Client: The target is a type II toxin-antitoxin system PemK/MazF family toxin from Actinomycetes.

Target sequence: MTEIRPWQVWKVWFPYREDPTQGKYRRVIIKEVQSNDCVVIYVTSKIKKNWFPDFVLLKDWGDEGFECASAARCRRLLKIPKTALRDYQGELSPYDRLELQMRYQL

Starting minibinder: NLPDELVEKGKSMNPKELMDHVDESMEILIKKGKYSGEEIYYVADRILDIAFEKADDKEQLIVMSVQSEVEDEMENQ

The predicted pose of the binder on its target:
């Protein structure tokens, strides 16, 4: 099994609030690995011309395990149990890591 | 205007109220019939941003579940 490391891309199950027996896997970016949890960065495929202040477009998304053009929501950091992470998808390119680090002083 | 008023109203709410306020605000804007999905989604996102900033770690997971549901609804439009 792949060891969880910063800047990797993994899937997390996000249950729907209205029906928790339903949900969707979403890709997240690992920012920090802790004892039982990871801090992850939320990723959205809803990339609009009127970009929100915390968007970082992932230039190399196609090489990083994303299915479509995506952006990191850099003010949306979540603490997720390691046991909720599924299926390593890839790792951020050096370019995309640098962009996130510069925007967040990570 | 109405979108700005809905966001501003949320600033006095706690995270639980804000998540309900997202649903109510989207319904109001849909009912008016003159807002694009992008405009409605932007309002929802701004309200959720307030909720996320006010939430503790546990509440933030719930807020992001709501955001995920909103994104899925808009994707199906």
């Amino acid at each position: 099994m792949t060891e969880i490391r910063p800047w990797q891309v993994w899937k997390v199950w996000f249950p729907y609030r209205e029906d928790p027996t339903q949900g969707k896997y979403r890709r997240v970016i690992i920012k920090e690995v802790q004892s039982n949890d990871c801090v992850v960065i939320y990723v959205t495929s809803k990339i609009k011309k009127n970009w929100f202040p915390d968007f970082v477009l992932l230039k190399d998304w196609g090489d990083e395990g994303f299915e479509c053009a995506s952006a990191a929501r850099c003010r949306r950091l979540l603490k997720i149990p390691k046991t909720a992470l599924r299926d390593y998808q890839g790792e951020l390119s050096p370019y995309d890591r640098l962009e996130l680090q510069m925007r967040y002083q990570l | 205007n109405l979108p700005d008023e809905l966001v501003e109203k949320g600033k006095s709410m706690n995270p639980k109220e804000l998540m309900d306020h997202v649903d109510e605000s989207m319904e109001i804007l849909i009912k008016k019939g003159k807002y694009s999905g992008e405009e409605i989604y932007y309002v929802a996102d701004r309200i959720l941003d307030i909720a996320f900033e006010k939430a503790d770690d546990k509440e933030q997971l719930i807020v992001m579940s709501v955001q995920s549901e909103v994104e899925d609804e808009m994707e199906n439009q």

Consultant: Every structure and binding outcome here is computed, not measured.

Client: Can a mutant with Val66Ala and Ser68Phe out-bind the starting binder?

Consultant: No, it is predicted to tie, so neither mutation is kept. Both sit in the binder's fourth helix. Ala66 still touches target Arg17, while Phe68 trades serine's hydrogen bonds to target Arg26 for broader packing against target Phe14, Arg26 and Tyr42. The gain and loss may cancel.

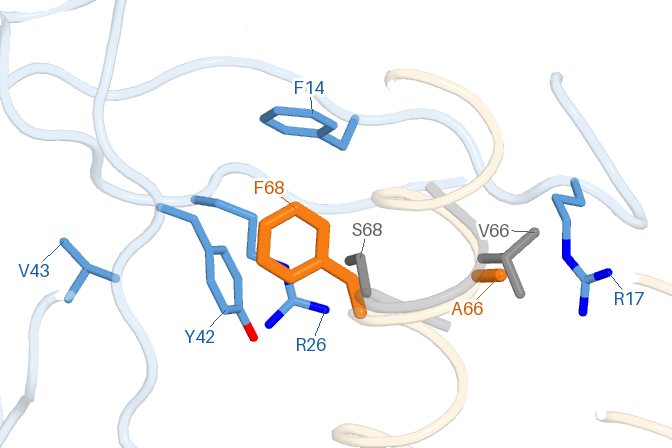
Ser68Phe and Val66Ala, with old side chains gray, new ones orange, and target residues including Phe14, Arg17, Arg26 and Tyr42 blue. Throughout, dashed lines are the polar contacts of just the one model drawn; some don't hold up in repeat predictions, and the text doesn't count them.

Client: Would you classify Tyr41Leu as affinity-enhancing, affinity-reducing or neutral?

Consultant: Strongly affinity-reducing, as modelled against the starting design. Tyr41, in the binder's third helix, rests against target Lys46 and Phe52. With leucine there, the binder cannot be placed reliably, so no new contacts explain the drop.

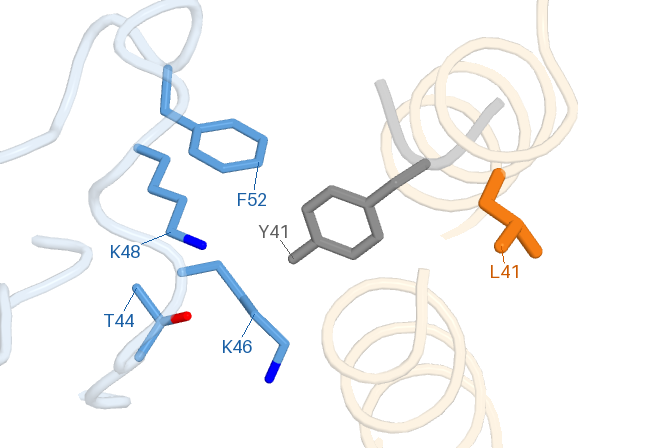
Tyr41Leu beside target Thr44, Lys46, Lys48 and Phe52.

Client: Imagine the starting design with only Tyr41Ile, Glu69Tyr and Glu75Ile changed. How would its affinity compare?

Consultant: Predicted affinity is much lower, with no dependable bound structure. Binder Glu69 normally forms a salt bridge with target Arg17 and hydrogen-bonds to its backbone, while binder Tyr41 and Glu75 touch target Lys46. Removing acids beside basic residues plausibly hurts, but no single mutation can be blamed.

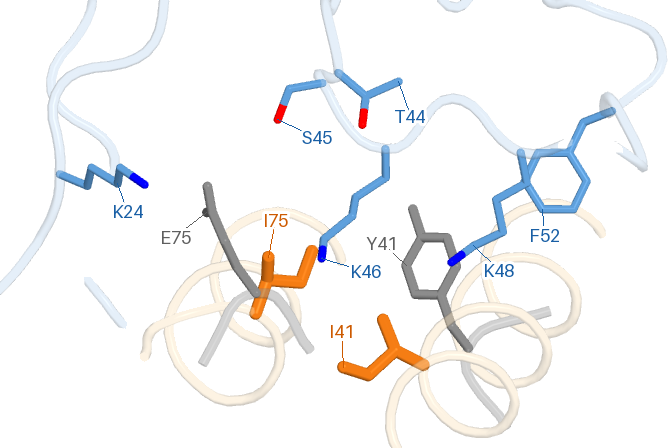
Glu75Ile and Tyr41Ile laid onto the earlier design's pose, near target Lys46, Lys48 and Phe52.

Client: Say we put Tyr41Ala and Glu73Asp into the binder. Gain, loss or no real change?

Consultant: A predicted gain, making this the best design so far, with both mutations carried forward. Where tyrosine meets target Lys46 and Phe52, alanine sits against target Trp51 and Phe52. Its small methyl group may let the helix settle differently against those rings. Elsewhere, binder Glu71 gains a salt bridge to target Arg73, and binder Leu61 reaches target Ile80. Binder position 73 has no lasting target contact with either acid, so alanine is the likelier contributor, though it isn't isolated.

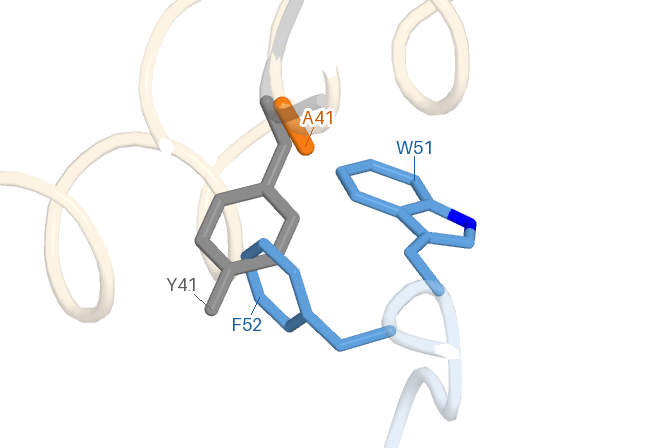
Tyr41Ala beside target Trp51 and Phe52, with the old binder laid onto the new pose.

Client: I only have budget for mutants that improve binding. Does Gln67Glu with Ser68Glu and Glu75Asn qualify?

Consultant: It doesn't; predicted binding falls below the best design so far. In the binder's fourth helix, Glu67 replaces a hydrogen bond to target Arg76 with salt bridges to target Arg73 and Arg76. Binder Glu68 similarly replaces a hydrogen bond to target Arg26 with bridges to target Lys24 and Arg26. Binder Asn75 adds hydrogen bonds to the target backbone at Lys48 and Lys49. These contacts look helpful and don't account for the loss.

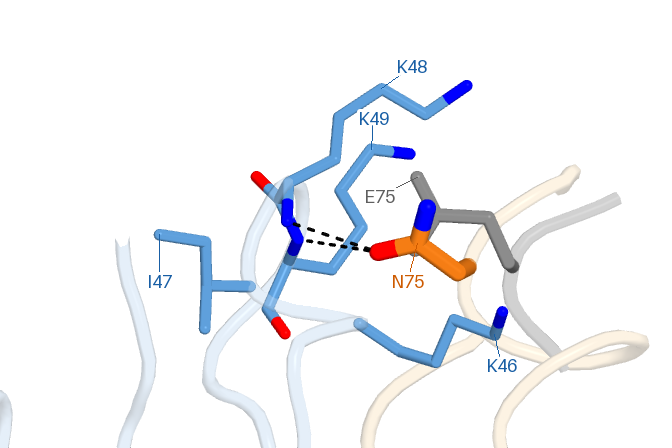
Glu75Asn beside target Lys46, Ile47, Lys48 and Lys49.

Client: Does combining Glu38Trp, Ala41Val and Glu71Tyr favour binding or disfavour it?

Consultant: It heavily disfavours predicted binding, leaving no trustworthy complex. Binder Glu38 and Ala41 both lie against target Trp51, and binder Glu71 hydrogen-bonds to target Tyr42 and Thr44 while pairing with target Arg73. Every replacement is bulkier, so crowding is one possible cause, and disruption of that polar network is another.

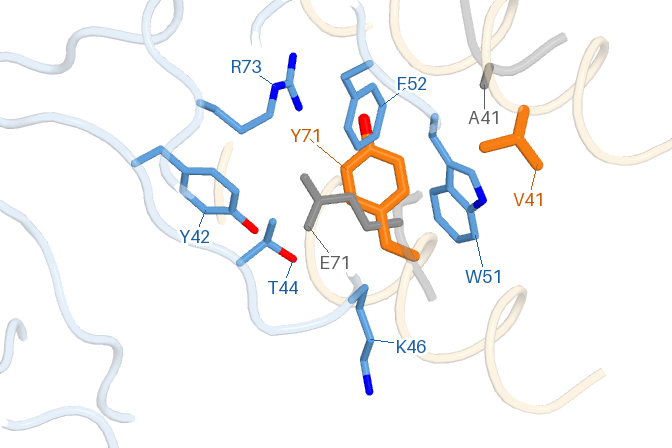
Glu71Tyr and Ala41Val among target Tyr42, Thr44, Trp51, Phe52 and Arg73.

Client: Can a mutant with Gln60Trp, Ser65Met and Gln77Trp out-bind the best design so far?

Consultant: No, it is predicted to fall short. Binder Gln60 and Ser65 hydrogen-bond to the target backbone at Lys79 and Pro15, respectively. Their replacements offer packing instead: Trp60 against target Leu78 and Lys79, and Met65 against target Phe14, Tyr16 and Lys24. At the binder's tail, Trp77 keeps glutamine's contacts. Perhaps the added nonpolar surface doesn't repay the lost hydrogen bonds.

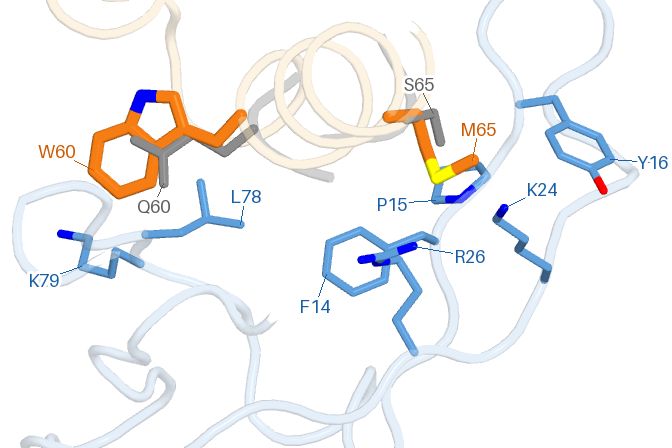
Ser65Met and Gln60Trp with target Phe14, Pro15, Tyr16, Leu78 and Lys79.

Client: How would you classify Asp72Glu: affinity-enhancing, affinity-reducing or neutral?

Consultant: Sharply affinity-reducing in the prediction. Binder Asp72 forms a salt bridge with target Lys46. Glutamate keeps the charge and adds just one methylene group, yet the binder's placement becomes uncertain. The contacts don't explain so large an effect.

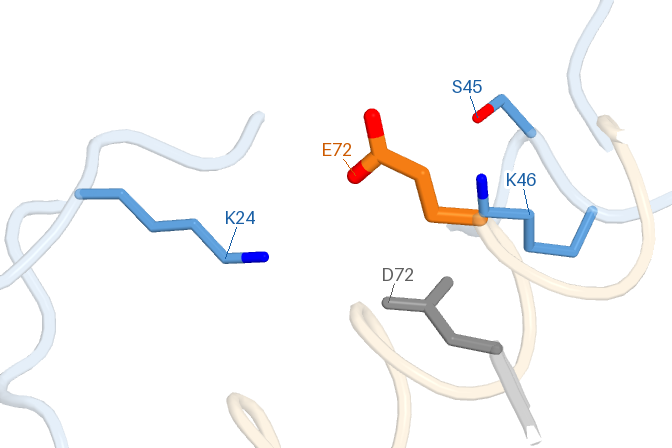
Asp72Glu laid onto the earlier design's pose, near target Lys24, Ser45 and Lys46.

Client: Imagine a binder differing from the best design so far only by Gly37Tyr, Leu48Tyr and Glu75Tyr. How would its affinity compare?

Consultant: Expected affinity is far lower, and no clear binding arrangement emerges. Binder Gly37 only grazes target Trp51, binder Leu48 just brushes target Arg76, and binder Glu75 leans on target Lys48. These sites may lack room for large rings, though their effects can't be separated.

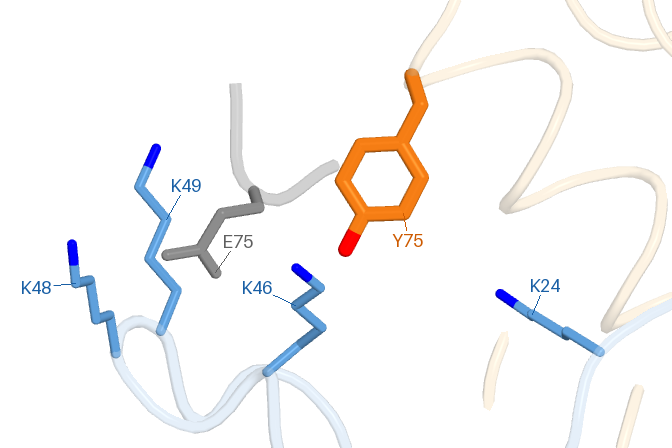
Glu75Tyr laid onto the earlier design's pose, near target Lys46, Lys48 and Lys49.

Client: Say we introduce Glu71Leu and Glu75Asn. Gain, loss or no real change?

Consultant: A large predicted loss, without a reliable bound structure. Leucine cannot reproduce binder Glu71's polar links to target Tyr42, Thr44 and Arg73, and asparagine removes a negative charge beside target Lys48. Losing both acids may weaken attraction to this basic surface.

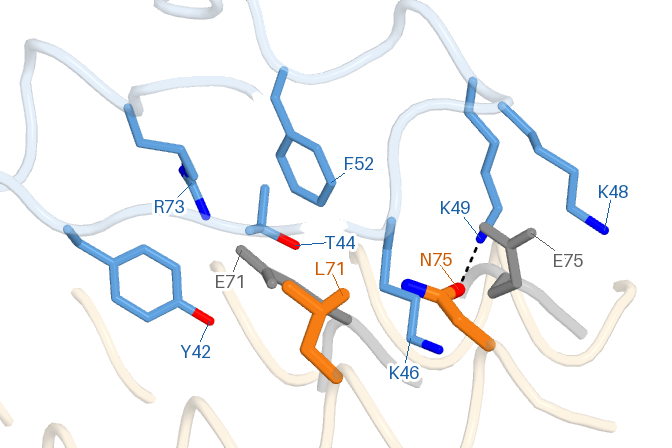
Glu71Leu and Glu75Asn with target Tyr42, Thr44, Lys48 and Arg73.

Client: With my budget limited to improvements, does Glu71Leu alone qualify?

Consultant: It doesn't; computed binding drops steeply. The leucine lies against target Lys46 and Phe52, but the hydrogen bonds to target Tyr42 and Thr44 and the salt bridge to target Arg73 disappear. Binder Glu69 also loses its bridge to target Arg17. In this setting, the packing apparently can't make up for those polar contacts.

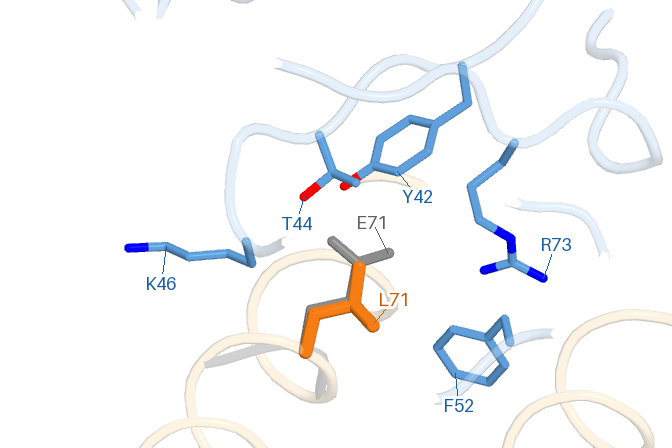
Glu71Leu among target Tyr42, Thr44, Lys46, Phe52 and Arg73.

Client: Does Gln67Ile with Asp72Glu favour binding or disfavour it?

Consultant: It strongly disfavours modelled binding, and the complex is poorly defined. Binder Gln67 touches target Tyr42 and hydrogen-bonds to target Arg76, a bond isoleucine's side chain cannot make. However, Asp72Glu alone also fares very badly, so isoleucine's share is unclear.

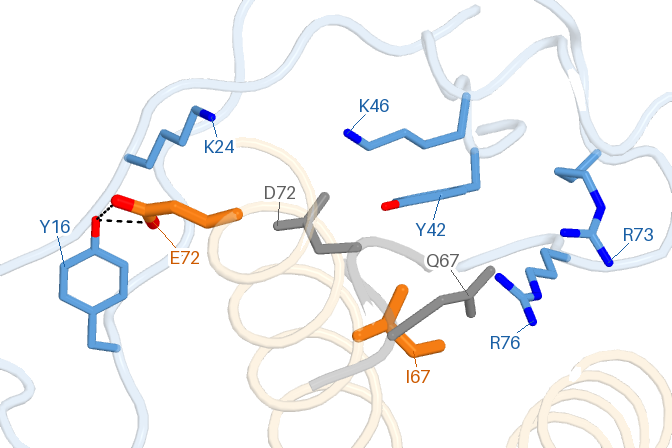
Gln67Ile and Asp72Glu with target Tyr42, Lys46, Arg73 and Arg76.

Client: Can the Asp45Asn mutant out-bind the best design so far?

Consultant: No, it is predicted to fall far short, with no convincing placement. Asp45, in the binder's third helix, touches target Phe52 and forms salt bridges with target Arg73 and Arg76. Asparagine is similar in size but neutral, which suggests that the charge matters here.

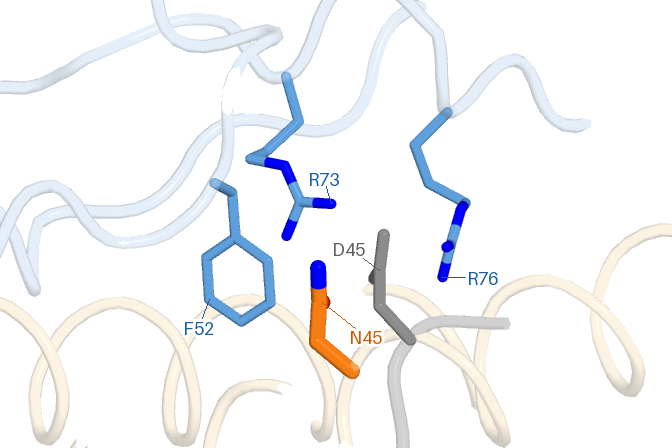
Asp45Asn laid onto the earlier design's pose, beside target Phe52, Arg73 and Arg76.

Client: Classify Glu75Asn on its own: affinity-enhancing, affinity-reducing or neutral?

Consultant: Affinity-reducing by a wide predicted margin, with the bound geometry unresolved. Binder Glu75 lies along target Lys48 in a lysine-rich loop. A long, acidic side chain probably suits that loop better than a short amide, consistent with the losses whenever this glutamate is replaced.

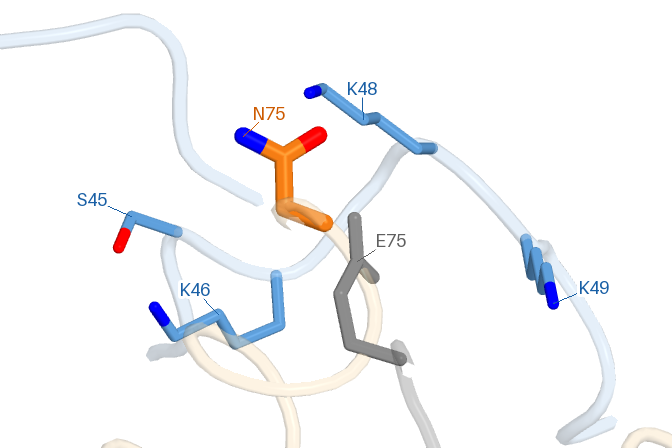
Glu75Asn laid onto the earlier design's pose, near target Lys46, Lys48 and Lys49.

Client: Imagine changing only Gln67Glu, Glu71Leu and Asp72Glu in the best design so far. How would affinity compare?

Consultant: Predicted affinity is much higher, and all three mutations are carried forward. Binder Glu67 forms salt bridges with target Arg73 and Arg76, where glutamine offers a hydrogen bond to the latter. Binder Leu71 gives up glutamate's polar links and nestles against target Lys46, Trp51 and Phe52. Binder Glu72 keeps the bridge to target Lys46 and adds packing, while binder Glu75 gains hydrogen bonds to target Trp51 and the backbone of target Ile47.

Glu71Leu and Asp72Glu each fare very badly alone, so context matters. One reading is that binder Glu67 takes over pairing with target Arg73, freeing position 71 to be hydrophobic.

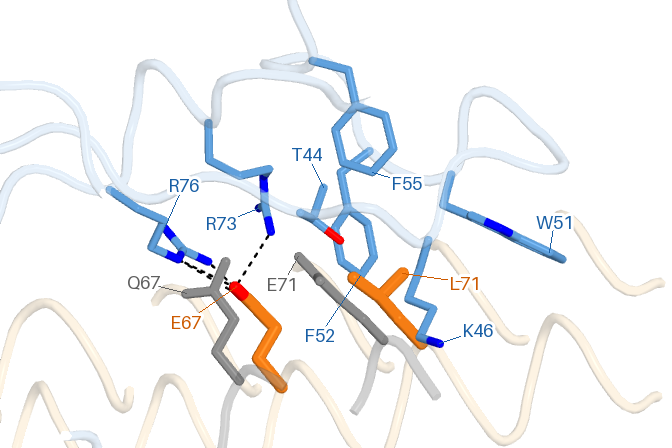
Glu71Leu and Gln67Glu among target Lys46, Trp51, Phe52, Arg73 and Arg76.

Client: Say we add Ser68Glu to that design. Gain, loss or no real change?

Consultant: A predicted gain, and the mutation is kept. Serine hydrogen-bonds to target Arg26, whereas the longer glutamate forms a salt bridge with it and hydrogen-bonds to target Tyr42 and Thr44. Those are the hydroxyl groups that Glu71Leu gives up. The earlier losing mutant with Ser68Glu retains binder Glu71 and also carries Glu75Asn, either of which might explain the difference.

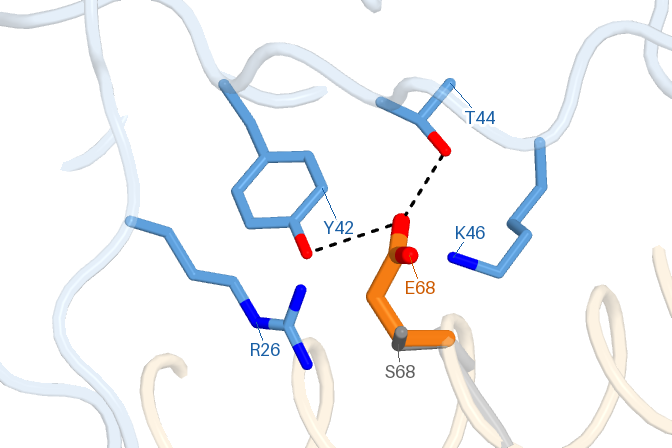
Ser68Glu beside target Arg26, Tyr42, Thr44 and Lys46.

Client: Which design is best overall?

Consultant: The one carrying Tyr41Ala, Gln67Glu, Ser68Glu, Glu71Leu, Asp72Glu and Glu73Asp. It is predicted to bind far better than the start, with a confidently modelled interface.

Final sequence: NLPDELVEKGKSMNPKELMDHVDESMEILIKKGKYSGEEIAYVADRILDIAFEKADDKEQLIVMSVEEEVLEDMENQ

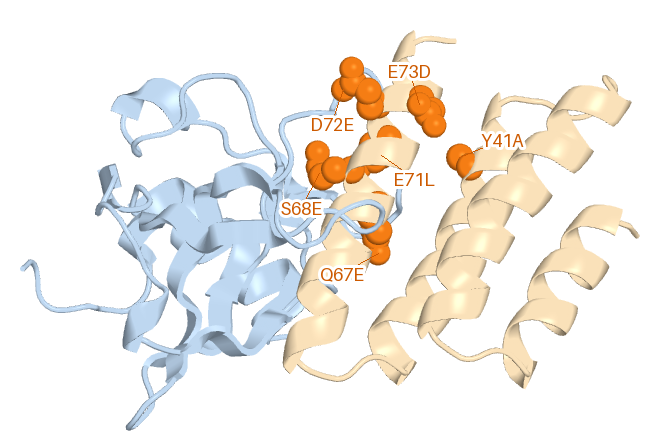
The whole final complex, with the target pale blue, the binder pale orange and side chains that differ from the start as orange spheres.

Client: What does this target want from a binder?

Consultant: The predictions favour acids facing its basic residues, mostly from the binder's fourth helix. Binder Glu67 pairs with target Arg73 and Arg76, binder Glu68 serves target Arg26, Tyr42 and Thr44, and binder Glu72 and Glu75 line the loop around target Lys46. From other helices, binder Asp49 pairs with target Arg76, and binder Asp20 and Asp23 with target Arg17.

They also favour hydrophobic packing among those charges: binder Leu71 and Met74 against target Trp51 and Phe52, and the unchanged binder Met64 against target Phe14, Tyr42 and Leu78. Leucine at 71 succeeds only alongside glutamates at 67 and 72, so treat those three as a set. At binder position 41, alanine is the only replacement found in an improved mutant.

The predictions argue against neutralising binder Asp45 or Glu75, against leucine at 41, and against adding several bulky side chains at once. Above all, they favour adding hydrophobic contact when another binder residue can take over the polar partners left behind.